# Shaping a minibinder against dihydrofolate reductase

The target was dihydrofolate reductase: MELVLIAAMDRNNAIGRDNDLPWRLPDDLKRFKALTLGKPVLMGRKTAQSLGRALPGRLNLVLTRSGQVPFEAMQPVASLEDAQRLASEAGAGELCVIGGGEIYALCLPLATRMHLTHVDTVVEAADAFFPRFDASQWRVTACEAHAADERHRFAFEFVDYQHA

The starting minibinder was: MRRRFRRSERDDERERIFRRLIRKVRRRLKRHGVPADEIEAAVDFLREAEDPDQFLNRLLRFLIVNSLDDARDDVYEEIAREIEQ

Backbone model:
């Protein structure tokens, strides 16, 4: 079972608030859908609330102490181990970790791959962050730069990482 | 350093604007055949936005990540144009 982190962050690793992205990047959102469709996704409660519903076509796992989830088609899990077991039982080879900051921090030590979007901005008063990681322990396997344009206020770069 | 929106007087005006925008979102999603429960999920999410920029962020995210790409140009672009007025 591979553990794969999927995140977008500013120059200071800000991911915004758990419920809200501080930018509109349509191509990043399309990439998020392409990376996750048909796969199990793991998230915290605040991220789950921010989706507005369970993501269609994906097994939605919410790490929660209370056993409660904000939407009916989501499934609570009490631990990362339980999430990985359920993903495996569903026939998946990878579990996509989609936030927020606490969930990324929990999962990063065990992650084998990351799909990160580096957004060329600095978010003021950010309250959620992607954990700092030692880039020397990760091999870049793909990199795709995107300039700002009519639909994208900020430039951004998709960078795929594999644990060395 | 400027403060964020004060909640008292501006909250009332934003709620009126959002109510109007939500009616348009609801109507357009219905036109695209979106089930009523999915429409209400979108509406609940949008109603909690604090300002028009967050409203647009939430609307775009909801449409794309929930596989409502067919509705994006009709719904998102129309609402974005209205907010820009």
């Amino acid at each position: 079972m591979e553990l794969v982190l999927i995140a977008a962050m500013d120059r200071n690793n800000a991911i915004g608030r758990d419920n809200d992205l501080p930018w509109r990047l349509p191509d990043d959102l399309k990439r998020f859908k392409a990376l996750t469709l048909g796969k199990p996704v793991l998230m915290g409660r605040k991220t789950a609330q921010s989706l507005g519903r369970a993501l269609p076509g994906r097994l939605n796992l919410v790490l929660t102490r209370s056993g409660q989830v904000p939407f009916e088609a989501m499934q609570p899990v009490a631990s990362l181990e339980d999430a990985q077991r359920l993903a495996s039982e569903a026939g998946a080879g990878e579990l996509c970790v989609i936030g927020g900051g606490e969930i990324y921090a929990l999962c990063l030590p065990l992650a084998t791959r990351m799909h990160l979007t580096h957004v060329d901005t600095v978010v003021e008063a950010a309250d959620a962050f992607f954990p700092r990681f030692d880039a020397s322990q990760w091999r870049v396997t793909a990199c795709e730069a995107h300039a700002a344009d009519e639909r994208h206020r900020f430039a951004f770069e998709f960078v795929d990482y594999q644990h060395a | 350093m400027r403060r964020r929106f004060r909640r008292s007087e501006r909250d009332d005006e934003r709620e009126r604007i959002f109510r109007r925008l939500i009616r348009k979102v609801r109507r357009r999603l219905k036109r695209h055949g979106v089930p009523a429960d999915e429409i209400e999920a979108a509406v609940d999410f949008l109603r909690e936005a604090e300002d028009p920029d967050q409203f647009l962020n939430r609307l775009l995210r909801f449409l794309i990540v929930n596989s409502l790409d067919d509705a994006r140009d009709d719904v998102y672009e129309e609402i974005a144009r209205e907010i820009e007025q």

All structures were computed models of the target and binder together, and every outcome is a prediction from those models rather than a measurement.

## Around the target's Asp20 and Arg24

In round 1, the double swap R58N/Y76W ranked worse than the starting design, which remained the template. The binder's Arg58, in helix 3, had formed a salt bridge with the target's Asp20, while its Tyr76, in helix 4, had rested against the target's Arg24 and hydrogen-bonded to it. Asparagine lacks the charge and tryptophan the hydroxyl, but the variant could not be placed reliably on the target, so its contacts were unknown.

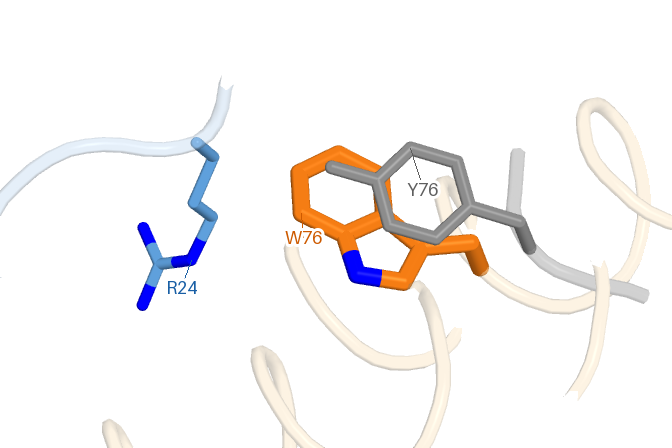
Y76W beside the target's Arg24, with the old side chain in gray, the new one in orange and target residues in blue. In every panel, a dashed line is a polar contact in that particular model; a bond that most other predictions lack is treated as absent in the text.

Round 2 introduced K24E/Q54R, and predicted affinity was much higher. Binder position 24, in helix 1, made no lasting target contact with either residue. In helix 3, Gln54 had hydrogen-bonded to the target's Asp20, whereas Arg54 formed salt bridges with both Asp18 and Asp20, despite the like charge of nearby Arg17. A cation suits this acidic stretch of loop, although the swaps were never separated. Both entered the template.

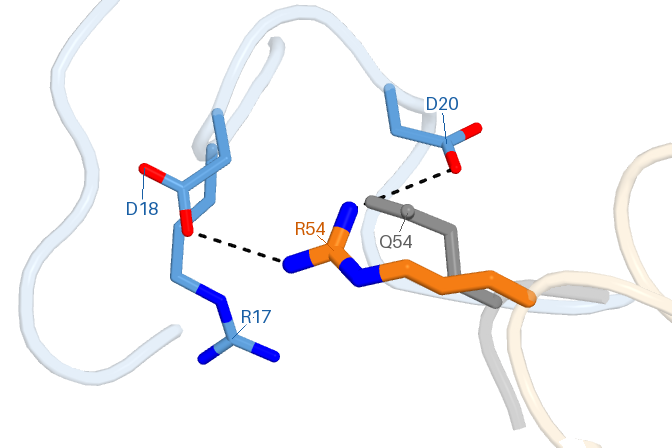
Q54R with the target's Arg17, Asp18 and Asp20.

With D53G/L60I in round 3, the modelled interaction got weaker, and the template was kept. The binder's Gly53 preserved the backbone hydrogen bond to the target's Arg24 but lost the salt bridge that Asp53 had made. Further along helix 3, Leu60 had touched the target's Arg24, Pro26 and Leu29, and Ile60 missed Pro26. Either loss could have mattered, as could glycine's tendency to loosen a helix.

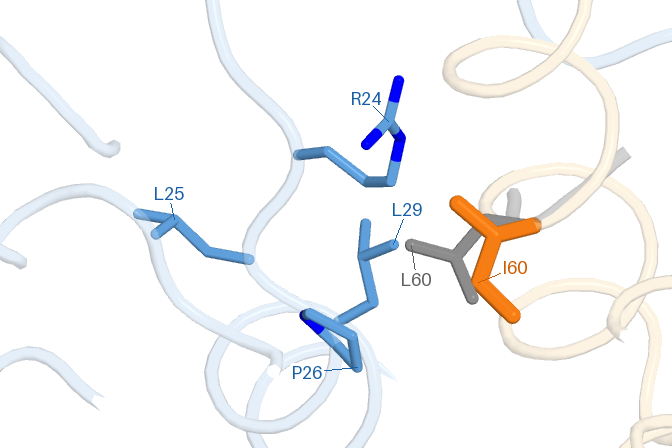
L60I with the target's Arg24, Leu25, Pro26 and Leu29.

F45W/L60I, in round 4, was predicted to be deleterious and was dropped. The binder's Phe45, in helix 2, had lain against the target's Ser50, Leu51 and Gly52. Tryptophan kept these partners, reached Phe71 and hydrogen-bonded to the backbone of Gln49. Meanwhile, the binder's Ile60 touched only Arg24, and its Glu38 lost a salt bridge to the target's Arg53. Isoleucine, which branches close to the backbone, had again covered less of the nonpolar patch than leucine.

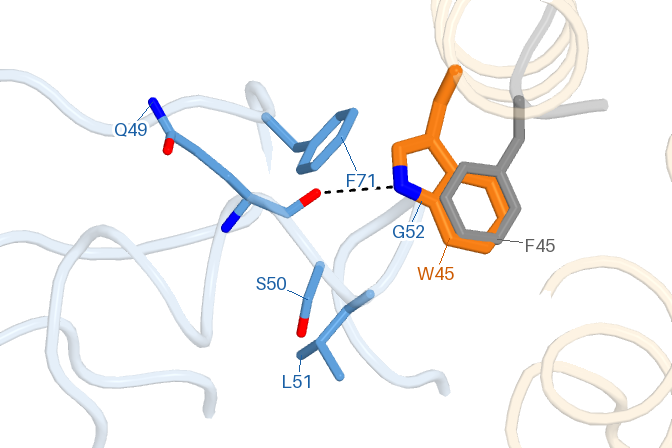
F45W with the target's Gln49, Ser50, Leu51, Gly52 and Phe71.

Round 5 tried N57T alone, which ranked worse and left the template unchanged. In helix 3, the binder's Asn57 had hydrogen-bonded to both the target's Arg24 and the backbone of Leu21. The shorter threonine held on to Arg24 but lost the bond to Leu21, a plausible cost in this setting.

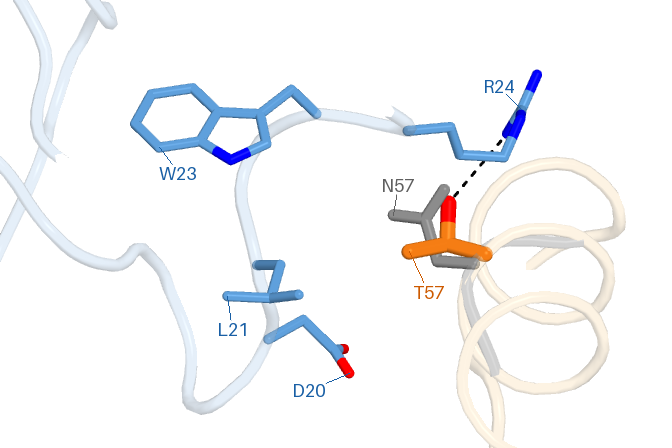
N57T with the target's Asp20, Leu21, Trp23 and Arg24.

## Helix 1 and the flanks of the interface

The round 6 swap, F5R, was predicted to be neutral and was not adopted. Neither phenylalanine nor arginine at this position in the binder's helix 1 engaged the target consistently, which probably explained why so large a chemical change mattered so little.

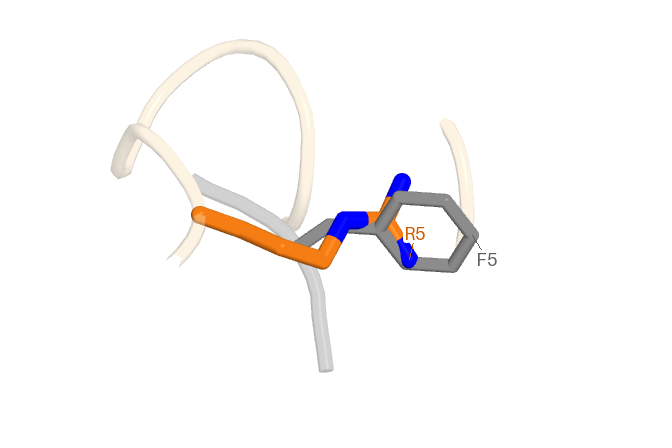
F5R, with no target residue near enough to be drawn.

Round 7 combined F45M/R58F, and the variant was expected to be a much weaker binder. It was discarded. The binder's Phe45 had covered the target's Ser50 to Gly52, while its Arg58 had only grazed Asp20 in this template. The swaps traded a flat ring for a flexible chain and a cation for a hydrophobic ring. No trustworthy arrangement of the complex emerged, so the contacts could not explain the size of the drop.

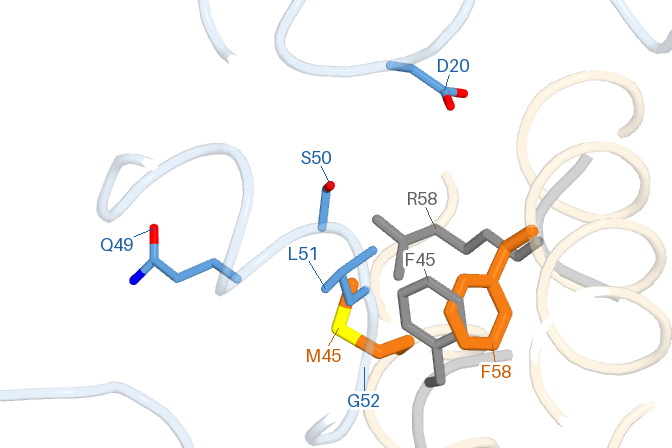
F45M/R58F with the target's Asp20, Gln49, Ser50, Leu51 and Gly52.

In round 8, N57T/I79M gave higher predicted affinity, and the pair joined the template. The binder's Thr57 again lacked the bond to the backbone of the target's Leu21, but now nestled against that residue while keeping its hydrogen bond to Arg24. The binder's Arg61 also gained a hydrogen bond to the target's Ser50. Since N57T alone had ranked worse, the difference pointed to Met79 in helix 4, at least alongside Thr57. Neither isoleucine nor methionine there made persistent target contact, so any effect was presumably indirect.

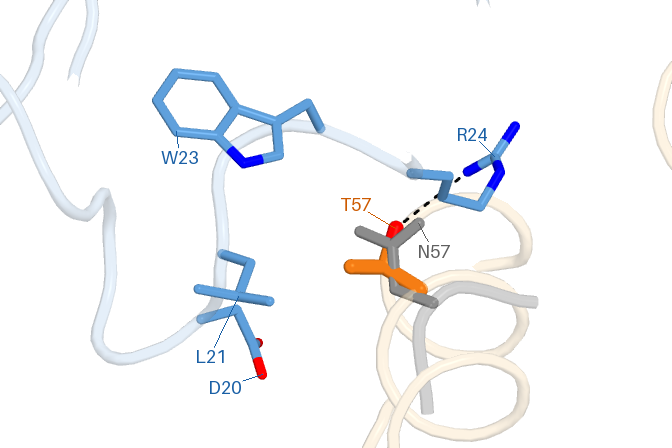
N57T with the target's Asp20, Leu21, Trp23 and Arg24.

E38V, in round 9, was predicted to be beneficial and was carried forward. The binder's Glu38, in helix 2, had formed a salt bridge with the target's Arg53. Valine only brushed that arginine, but the binder's Ala41 now settled against it, and Arg61 bonded to the backbone of the target's Ser50. Exposed salt bridges often contribute little because water competes for both charges, and giving this one up may have allowed a better fit nearby.

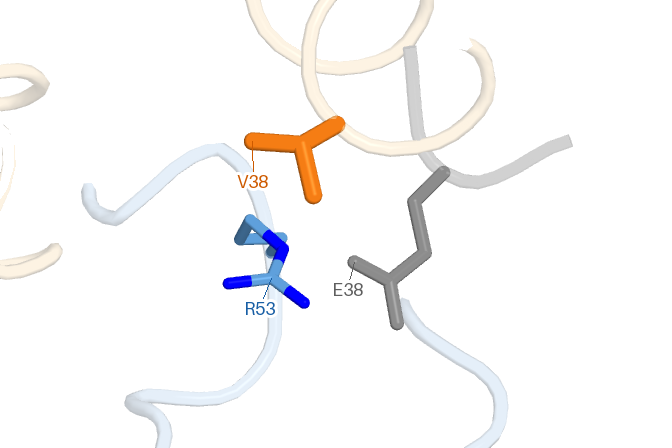
E38V beside the target's Arg53, with the old binder superimposed on the new pose.

## The face of helix 3

Predicted affinity was about the same after D53Q/V65L in round 10, so the template stayed. The binder's Gln53 replaced the salt bridge to the target's Arg24 with a neutral hydrogen bond and kept the backbone bond. Its Leu65, like Val65, touched the target's Phe32 and Leu55 and made a backbone hydrogen bond to the target's Arg58. A negative charge at binder position 53 thus appeared dispensable when a polar partner for Arg24 remained.

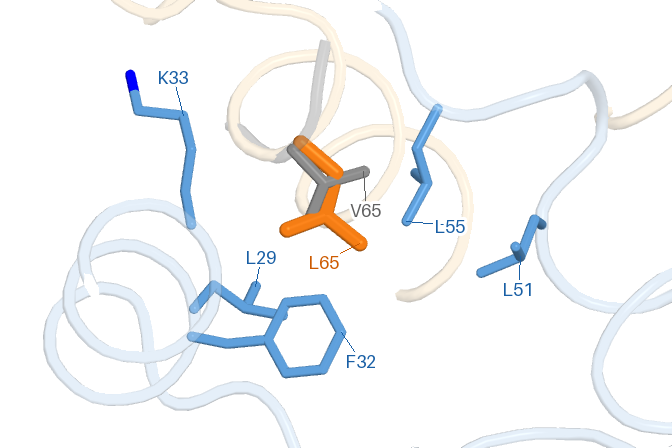
V65L with the target's Leu29, Phe32, Lys33, Leu51 and Leu55.

Round 11 brought R61K/F62L, and the modelled interaction got far weaker, so neither swap was kept. The binder's Arg61 had lain against the target's Leu21 and Leu29 while bonding to the backbone of Ser50. Lysine kept the charge and the bond but lost Leu21. The binder's Phe62 had pressed against the target's Arg53, whereas leucine merely skimmed Leu51. Both swaps removed a broad, flat group, suggesting that shape mattered at one or both positions.

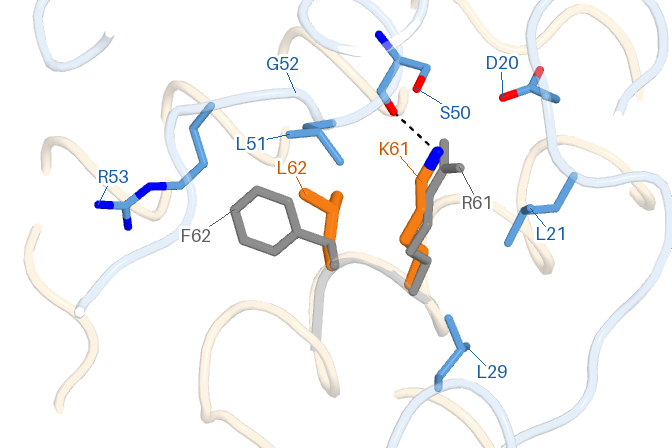
R61K/F62L with the target's Asp20, Leu21, Leu29, Ser50, Leu51, Gly52 and Arg53.

L56Q/I64V ranked worse in round 12 and was set aside. The binder's Gln56 still leaned on the target's Arg24, as leucine had, though with a more polar side chain. Its Ile64 had spanned the target's Pro26, Leu29 and Lys30, and valine, one carbon smaller, no longer reached Pro26. This echoed the L60I variants, although Pro26 contact was never the only thing changed.

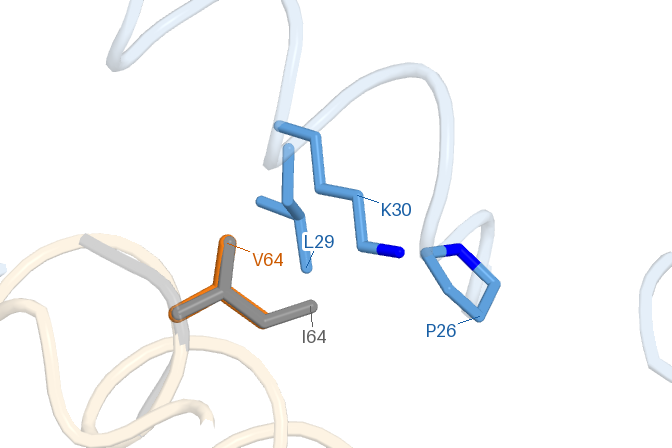
I64V with the target's Pro26, Leu29 and Lys30.

In round 13, F62Y/V65I lowered predicted affinity, and the template stood. The binder's Tyr62 kept contact with the target's Arg53 and added Gly52, while Ile65 had the same partners as valine. Elsewhere, the binder's Ala41 parted from Arg53. The added hydroxyl or methyl group may have fitted awkwardly, but the contacts offered no clear explanation.

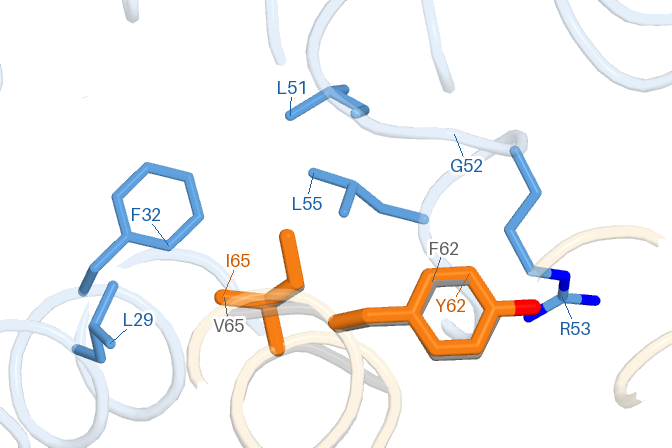
F62Y/V65I with the target's Leu29, Phe32, Leu51, Gly52, Arg53 and Leu55.

The single swap P52N, in round 14, was predicted to be strongly deleterious and was rejected. Neither residue at this binder position held a contact with the target, yet the pose shifted. The binder's Ala41 left the target's Arg53, its Asn66 lost a hydrogen bond to that arginine, and its Arg61 lost the bond to Ser50. Proline restricts the backbone, and here it probably set the start of helix 3 in a position that suited the interface.

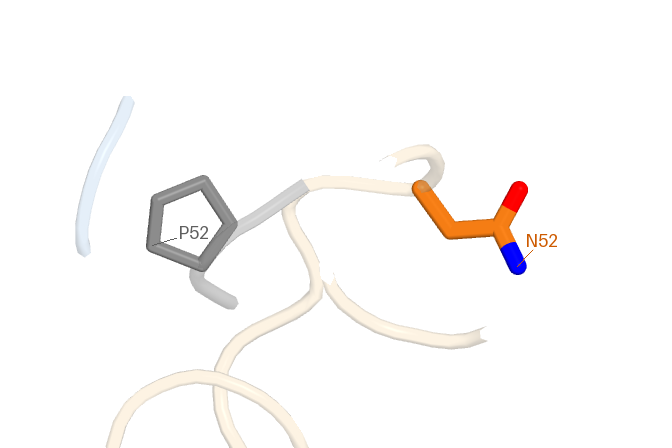
P52N with the old binder superimposed on the new pose and no target residue near enough to be drawn.

## The charged rim and nearby nonpolar patches

After R54L/D69V in round 15, the design was expected to be a much weaker binder and was not retained. The binder's Arg54 had formed a salt bridge with the target's Asp18, while leucine offered only nonpolar contact with Asp20. In helix 4, Asp69 had only glanced off the target's Lys30, and valine made similarly marginal contact with Lys33. The lost salt bridge was the more visible cause, but both swaps put hydrophobic groups beside target charges.

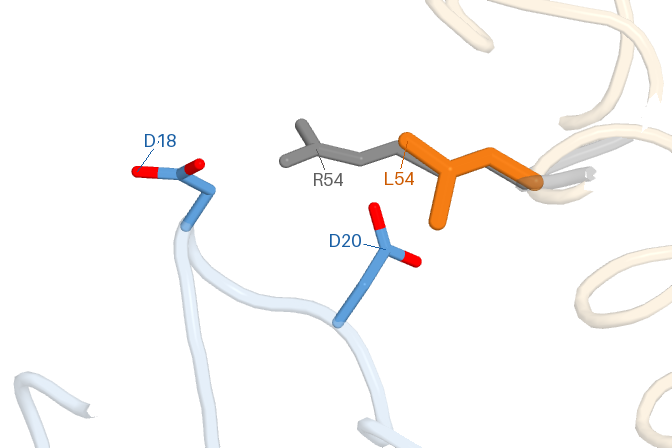
R54L with the target's Asp18 and Asp20.

Round 16 tested V65L by itself, and it ranked about level with the template, which was kept. The binder's Leu65 reproduced valine's contacts with the target's Phe32, Leu55 and Arg58, and its Asp69 gained a salt bridge with the target's Lys33. The patch seemed to accept the larger side chain without rewarding it, which also supported reading D53Q in round 10 as tolerated.

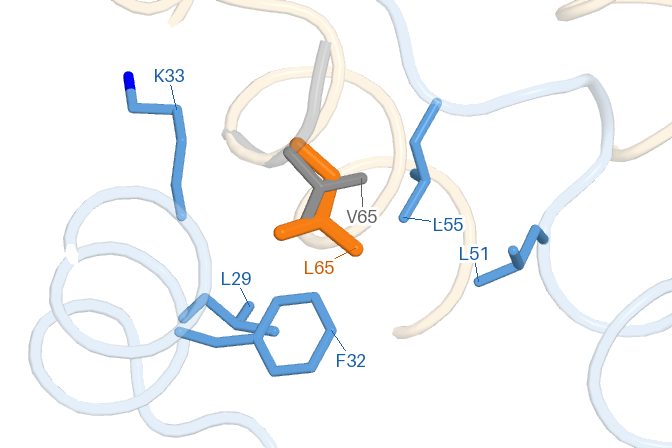
V65L with the target's Leu29, Phe32, Lys33, Leu51 and Leu55.

F45L/L56A, in round 17, was predicted to be neutral and was not taken up. The binder's Leu45 lost the target's Ser50 but still covered Leu51 and Gly52, and its Ala56 still touched the target's Arg24. The binder's Arg54 also regained a salt bridge with the target's Asp20. Smaller nonpolar residues appeared sufficient at both positions, at least in combination.

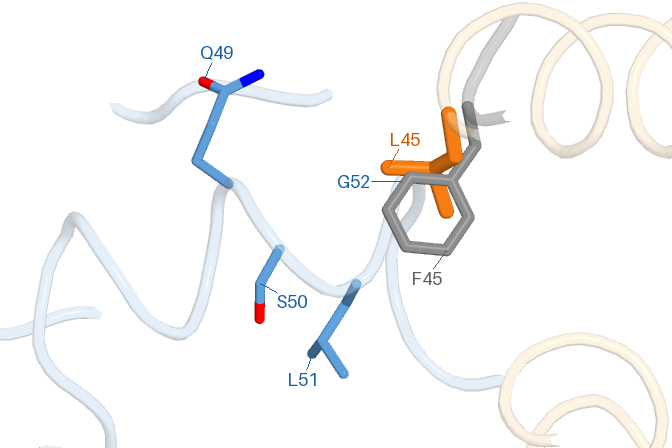
F45L with the target's Gln49, Ser50, Leu51 and Gly52.

With R58Q/D69L in round 18, predicted affinity was far lower, and the template was left intact. The binder's Arg58 had formed a salt bridge with the target's Asp20, which glutamine scarcely reached. Its Leu69 made only faint contact with the target's Lys30 and Lys33. Every variant that replaced the binder's Arg58 or Asp69 had ranked worse, but neither was ever changed alone.

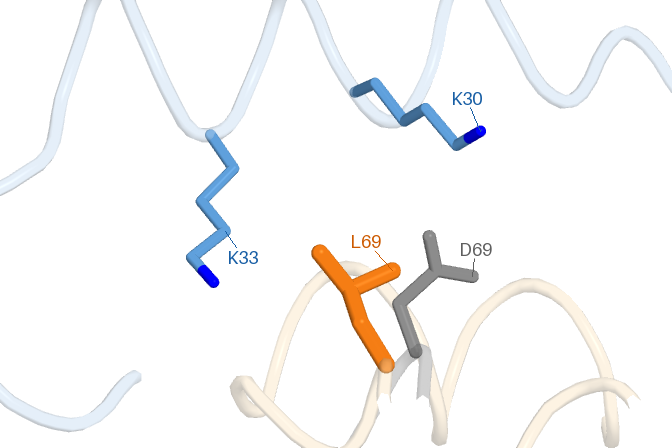
D69L with the target's Lys30 and Lys33.

## The complete interface

The best design was the template from round 9, carrying K24E/E38V/Q54R/N57T/I79M. It ranked far better than the start, and its interface was modelled with confidence.

Its sequence was: MRRRFRRSERDDERERIFRRLIREVRRRLKRHGVPADVIEAAVDFLREAEDPDRFLTRLLRFLIVNSLDDARDDVYEEMAREIEQ

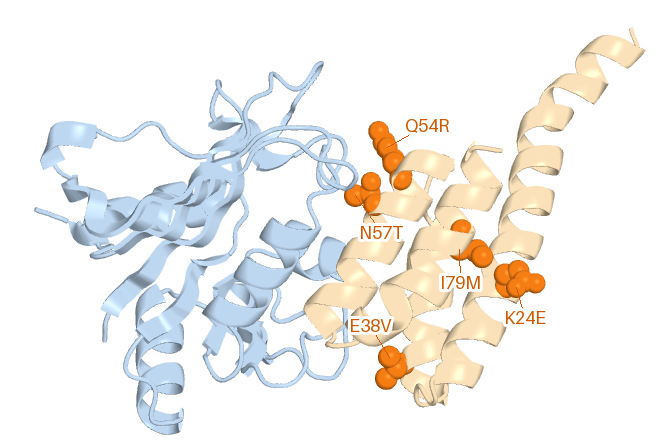
The final complex, with the target in pale blue, the binder in pale orange and side chains that differ from the start as orange spheres.

The predictions favored an interface carried by helix 3, with nonpolar contacts in the middle and complementary charges around them. The binder's Leu60 and Ile64 covered the target's Pro26 and Leu29, and valine or leucine at position 65 suited the target's Phe32 and Leu55. The broad side chains of the binder's Arg61 and Phe62 served the target's Leu21 and Arg53, respectively. In helix 2, phenylalanine or leucine at position 45 covered the target's Leu51 and Gly52, and valine was preferred to glutamate at position 38.

At the rim, the models favored arginines at binder positions 54 and 58, facing the target's Asp18 and Asp20. The target's Arg24 was met by polar partners at binder positions 53, 57 and 76, although Thr57 was favored only together with Met79. The binder's Asp73 and Glu77 paired with the target's Arg151, but were never varied.

The clearest change to avoid was replacing the binder's Pro52. With less certainty, because the swaps came in pairs, the predictions also disfavored losing the arginines at 54, 58 or 61, altering Phe62, giving up contact with the target's Pro26, and placing a hydrophobic residue at binder position 69 beside the target's lysines.